# Fitting a minibinder to a putative pyridoxine/pyridoxamine 5'-phosphate oxidase

How can one small protein cover exposed nonpolar groups while also satisfying the charges and backbone groups beside them? This site on a putative pyridoxine/pyridoxamine 5'-phosphate oxidase from Actinomycetes poses that problem, combining an accessible strand, aromatic side chains and a cluster of basic residues. Every structure and outcome here is computed, and none comes from measurement.

Target sequence: MSAQLPDKLKALLDSPVFVVVATAQPDGSPHASPVWIKRDGDDVLFSTTVDRRKPKNIQHDPRVSVVVVPPDSPYTYAEIRGTAEMTTEGGQELIDELSMKYTGKKYREFNPAAAQDAERLVVRITPRKIVGTL

Starting binder, 93 residues: GKSLEEQLKETKEKFIEVFKKAKEEYKKNKDPESELNIEALFLFHEIAALIRLIKKEKGEPPPKIIIPDADEFADYMFFMPDGQKQLKEVLSQ

At the start, the binder's second helix lies against target Phe18, Val20 and Pro34. The following loop and the beginning of the third helix hydrogen-bond to the target strand at Pro34 and Trp36, while acidic binder residues pair with target Arg52, Lys105 and Arg120. Each step makes replacements in the template, the best binder so far, and is compared with it.

## The target strand and the binder's second helix

Step 1. What happens to predicted binding if we go with D69V?

Result: It gets much weaker. In the template, binder Asp69 sits in a loop against target Val35 and Trp36 and hydrogen-bonds to the backbone of the latter. With valine, no reliable bound arrangement emerges. Valine's side chain cannot form hydrogen bonds, so the loop probably loses an anchor.

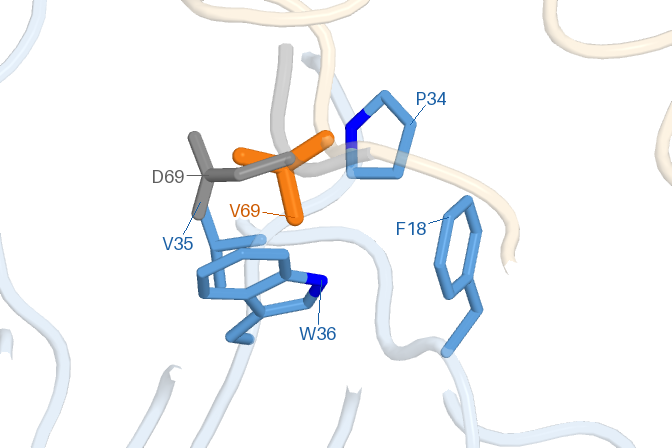
D69V near target Phe18, Pro34, Val35 and Trp36, with the old side chain gray, the new one orange and target residues blue. In every panel, a dashed line is a polar contact in that particular model; only those that persist from model to model count as bonds in the text.

Step 2. Would the F44Y variant be expected to bind better or worse than the template?

Result: Neither; about the same. Binder position 44, in the second helix, makes no lasting target contact with either ring. The added hydroxyl seems to find no partner, and the template keeps Phe44.

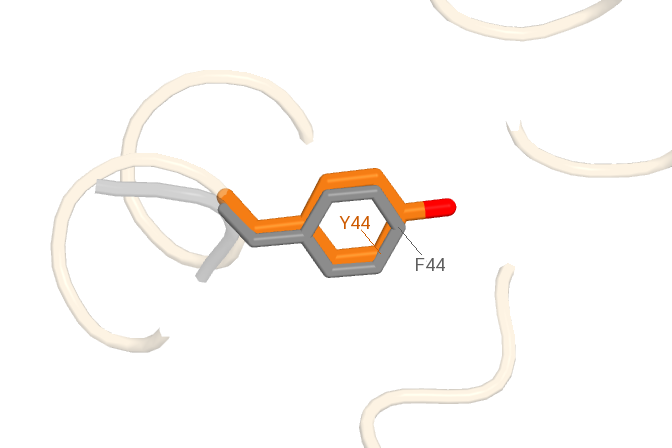
F44Y, with no target residue close enough to be drawn.

Step 3. Does L41W render the binder less effective at binding in the model?

Result: Yes, far less effective. Binder Leu41, on the second helix, rests against target Phe18 and Pro34, whereas the tryptophan variant cannot be placed with any certainty. Both side chains are hydrophobic, which suggests that the indole is too large for the space.

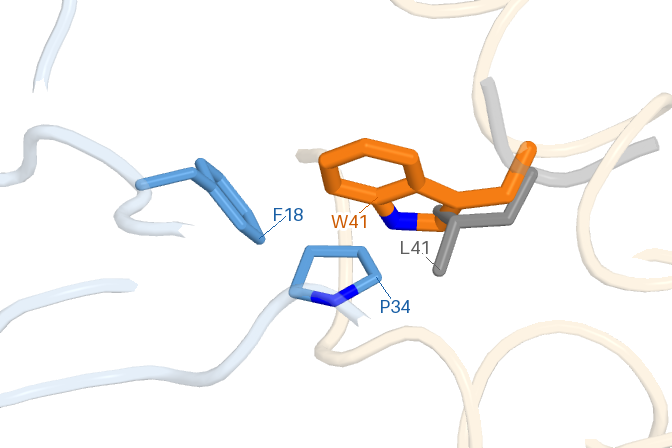
L41W beside target Phe18 and Pro34.

## Where the strand meets the basic cluster

Step 4. Would the binder be predicted to bind better or worse after E33T?

Result: Much worse. Binder Glu33 reaches from a loop to lie along target Arg52 and Arg53 and hydrogen-bond to the Arg53 backbone. Threonine leaves the complex poorly defined. It is probably too short for that bond, and it lacks the negative charge that complements this region.

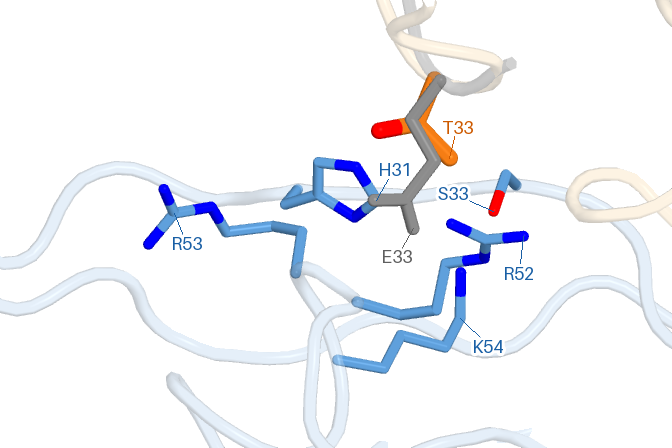
E33T with target His31, Ser33, Arg52, Arg53 and Lys54.

Step 5. True or false: relative to the template, A70S would favor predicted binding.

Result: True, and by a large margin. Binder Ala70, in the third helix, already touches target Pro34 and shares a backbone-to-backbone hydrogen bond with it. Serine keeps both interactions and adds hydrogen bonds to the Pro34 backbone and to target Lys54. Its hydroxyl likely helps by satisfying nearby polar groups with little extra bulk. A70S enters the template.

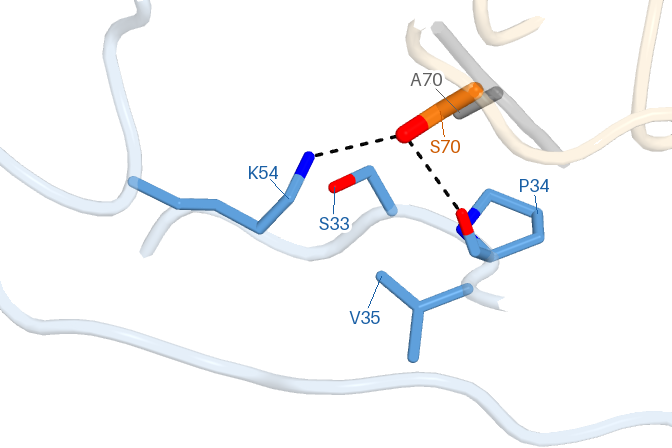
A70S with target Ser33, Pro34, Val35 and Lys54.

## Along the second helix and across the strand

Step 6. What happens to modelled binding with L53W?

Result: It gets weaker. Binder Leu53, in the second helix, has no persistent target contact in this template. Tryptophan reaches target Asp72 and Pro74, while binder Leu41 and Phe42 part from target Phe18. The large ring may shift the helix, and its new contacts bring no net benefit.

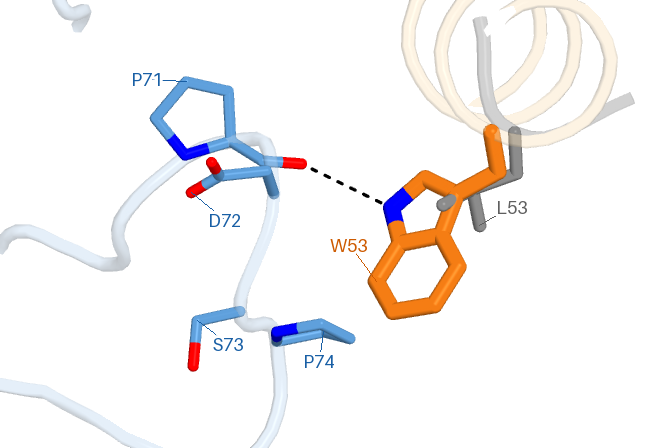
L53W beside target Pro71, Asp72, Ser73 and Pro74.

Step 7. Would a variant with R52K, K64D, I67P and S70D be expected to bind better or worse than the template?

Result: Far worse. No dependable complex is found. In the template, binder Arg52 forms a salt bridge with target Asp72, binder Ile67 touches target Phe18 and bonds through its backbone to target Trp36, and binder Ser70 bonds to target Pro34 and Lys54. Binder Lys64 has no regular partner. Proline removes a backbone NH and aspartate may crowd position 70, but no replacement can be blamed individually.

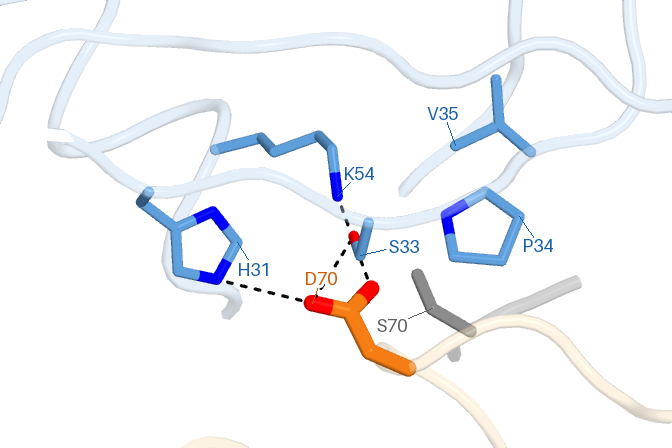
S70D with target His31, Ser33, Pro34, Val35 and Lys54.

Step 8. Do N37A, I51L, S70A and P81K together make predicted binding less effective?

Result: Yes, less effective. Binder positions 37, 51 and 81, all helical, have no sustained target contact before or after. Returning to Ala70 preserves the backbone bond with target Pro34 but gives up the hydroxyl's bonds and the packing there. That reversal is the likeliest cause, given step 5, although the other replacements may contribute.

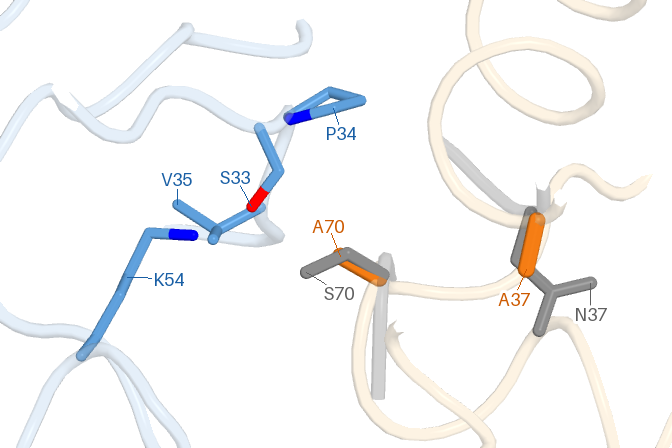
S70A and N37A, with target Ser33, Pro34, Val35 and Lys54.

Step 9. Would the binder bind better or worse after L41N?

Result: Much worse, according to the prediction. Binder Leu41 covers target Phe18 and Pro34, but asparagine only grazes Pro34. New contacts elsewhere, including binder His45 against that proline, do not compensate. Together with step 3, this suggests that position 41 needs both nonpolar character and moderate size.

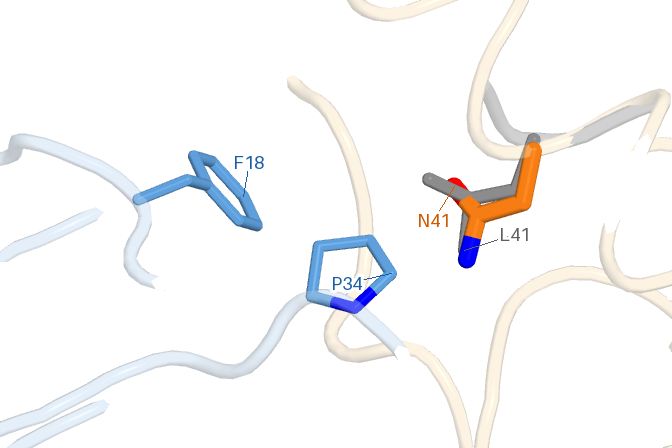
L41N beside target Phe18 and Pro34.

## The third helix and its surroundings

Step 10. True or false: relative to the template, combining H45I, A49M, E72Q and M80S would favor computed binding.

Result: True. On the binder's second helix, His45 touches target Phe18, whereas Ile45 settles against target Pro34. Binder Met49 brushes target Pro71 and Pro74, where alanine has no lasting contact. In the third helix, binder Gln72 keeps glutamate's hydrogen bond to target Tyr107 and its packing with Tyr107 and Phe110, but loses the bond to target Asn111 and the salt bridge to target Arg120. Binder Ser80 gives up methionine's contact with target Asn111, which now bonds to binder Asp75.

Binder Leu41 and Phe42 leave target Phe18 here too, so that loss alone is a poor explanation for step 6. Better packing around target Pro34 may help, but the credit cannot be divided. All four replacements join the template.

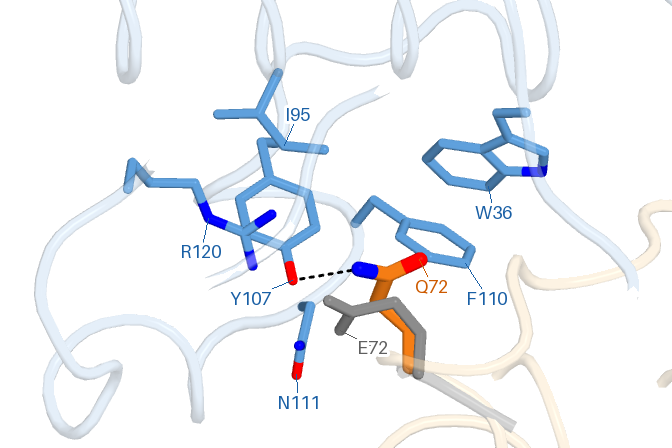
E72Q among target Trp36, Ile95, Tyr107, Phe110, Asn111 and Arg120.

Step 11. What happens to predicted binding if we go with D71P?

Result: It weakens sharply. Binder Asp71, early in the third helix, forms salt bridges with target Arg52 and Lys54, a hydrogen bond to target Thr48 and a backbone bond to target Arg52. Proline retains only a glancing contact with that arginine, and binder Ser70 loses its bond to target Lys54. Removing both the carboxylate and the backbone NH probably dismantles this polar network.

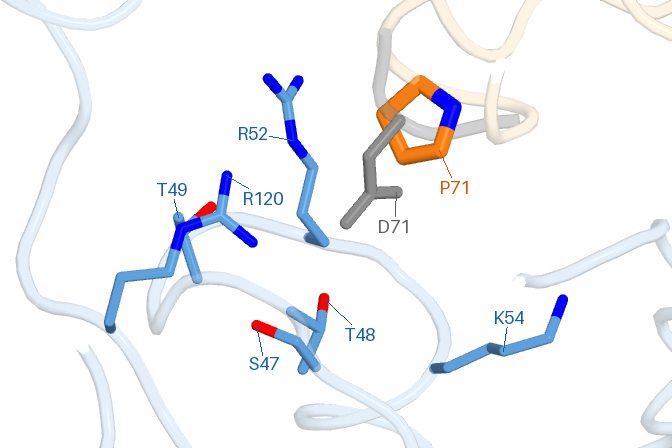
D71P with target Ser47, Thr48, Thr49, Arg52, Lys54 and Arg120.

Step 12. Would a variant with P63G, Q72K, P81G and V90F be expected to bind better or worse than the template?

Result: Far worse. Of these binder residues, only Gln72 consistently meets the target, at Tyr107 and Phe110, and the variant has no well-defined binding position. Lysine may be repelled by target Arg120, and the glycines may loosen the binder, but this step cannot separate those possibilities.

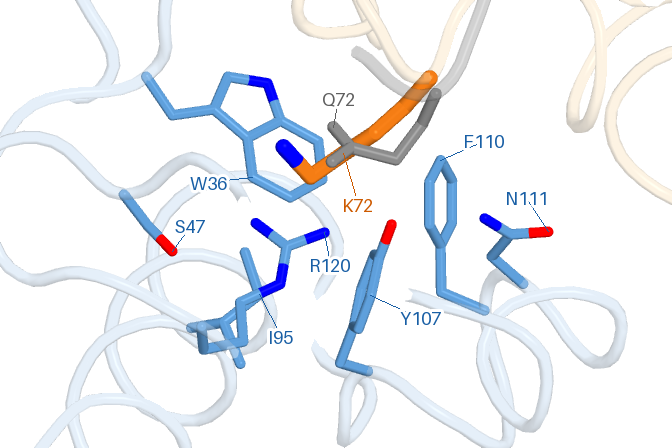
Q72K with target residues including Trp36, Tyr107, Phe110 and Arg120.

Step 13. Do P32E, L53Y, S70L and D82Y render the binder less effective in the model?

Result: Yes, far less effective. In the template, binder Pro32 touches target Arg52, binder Leu53 now touches target Asp72, binder Ser70 bonds to target Pro34 and Lys54, and binder Asp82 pairs with target Lys105. The variant yields no trustworthy complex. Losing the serine hydroxyl and the salt bridge could both matter, though neither is tested alone here.

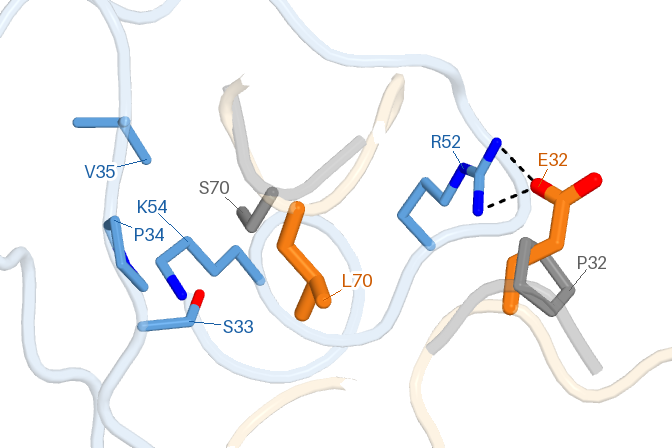
S70L and P32E, with target Ser33, Pro34, Val35, Arg52 and Lys54.

## From the target's Asp72 loop to the strand

Step 14. Would the binder bind better or worse after L53K?

Result: Much worse, the prediction indicates. Binder Leu53 leans on target Asp72, but lysine forms no stable contact despite its complementary charge. Farther away, binder Asp71 loses its backbone bond to target Arg52, and binder Gln72 loses its bond to target Tyr107. As with tryptophan, the replacement may alter how the helix sits, although the local contacts do not explain so large a penalty.

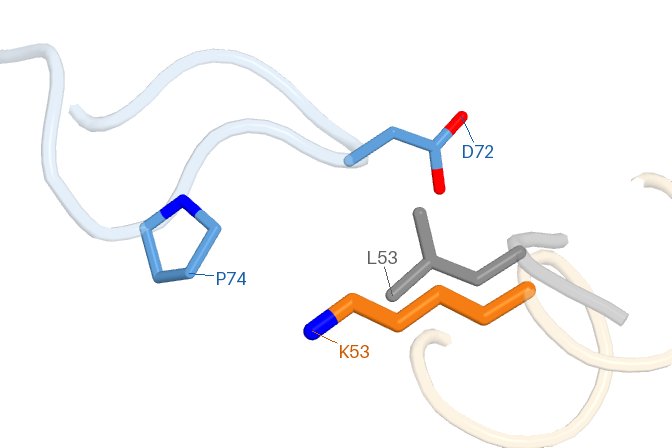
L53K near target Asp72 and Pro74.

Step 15. True or false: relative to the template, P68F would favor binding.

Result: False; it is predicted to disfavor binding strongly. Binder Pro68, in the loop, lightly touches target Phe18, Trp36 and Phe110. Phenylalanine presses against Phe110, but binder Ser70 no longer packs against target Pro34, and binder Asp71 loses bonds to target Arg52 and Lys54 while gaining a salt bridge to target Arg120. Proline's rigidity probably helps position these neighbors.

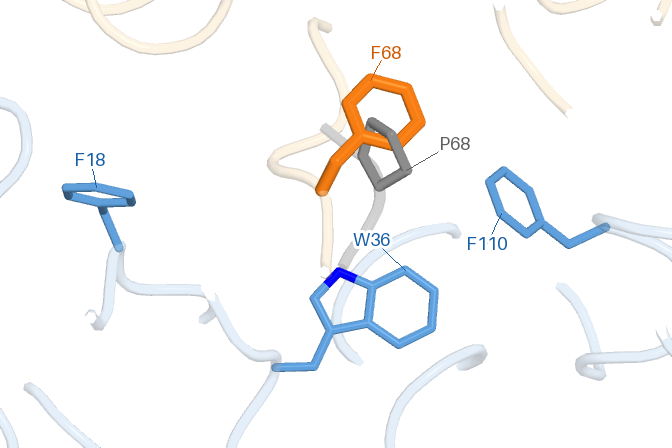
P68F among target Phe18, Trp36 and Phe110.

Step 16. What happens to computed binding with I67D?

Result: It gets much weaker. Like isoleucine, binder Asp67 touches target Phe18 and bonds through its backbone to target Trp36. However, a carboxylate against an aromatic ring likely sheds water without gaining a suitable partner. Nearby, binder Ile66 loses contact with target Phe110, and binder Asp71 loses its packing and backbone bond with target Arg52.

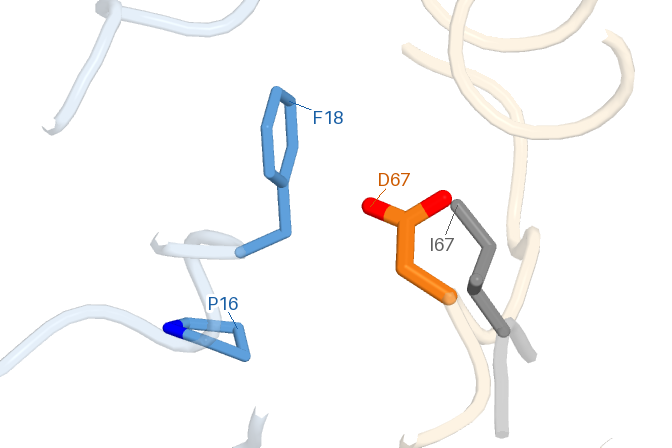
I67D beside target Pro16 and Phe18.

Step 17. Would the S70W variant be expected to bind better or worse than the template?

Result: Far worse. Binder Ser70 hydrogen-bonds to target Pro34 and Lys54, whereas tryptophan gives no convincing bound structure. Alanine is accommodated here and serine does much better, so the position probably offers little room and rewards a small polar group.

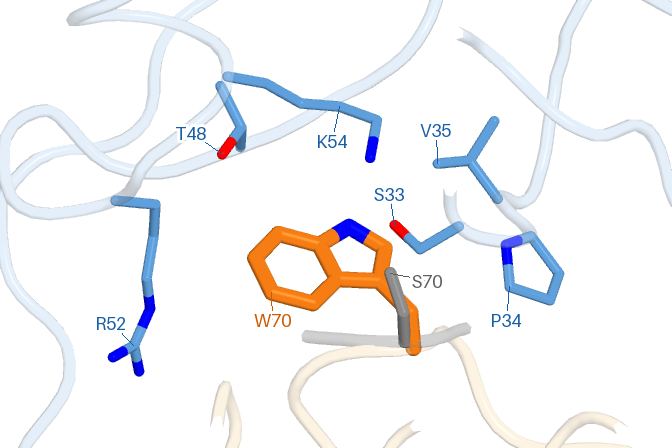
S70W with target Ser33, Pro34, Val35, Thr48, Arg52 and Lys54.

## The whole interface

The best design is the template from step 10, carrying H45I, A49M, A70S, E72Q and M80S. It is predicted to bind far better than the starting binder, and its interface is modelled with confidence.

Final sequence: GKSLEEQLKETKEKFIEVFKKAKEEYKKNKDPESELNIEALFLFIEIAMLIRLIKKEKGEPPPKIIIPDSDQFADYMFFSPDGQKQLKEVLSQ

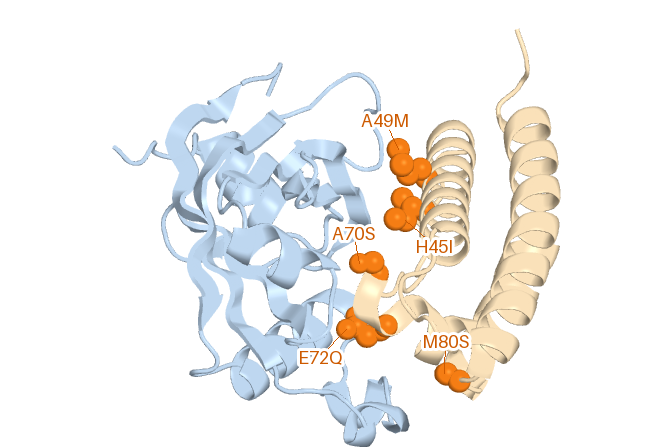
The final complex, with the target pale blue, the binder pale orange and side chains that differ from the start as orange spheres.

The predictions favor a binder whose residues 67 to 71 fit closely along the target strand and into the basic cluster. That means nonpolar Ile67 against target Phe18, a rigid Pro68, Asp69 bonding to the target Trp36 backbone, the small hydroxyl of Ser70 between target Pro34 and Lys54, and acidic Asp71 facing target Arg52 and Lys54.

Around this segment, they favor the binder's long, acidic Glu33 beside the target arginines and medium-sized nonpolar leucines at binder positions 41 and 53. Binder Ile45, Met49, Gln72 and Ser80 are supported only as a group.

They disfavor tryptophan at binder positions 41, 53 and 70, phenylalanine at 68, and polar or charged replacements of the kinds tried at 41, 53 and 67. They also disfavor giving up the carboxylates at binder positions 33, 69 and 71.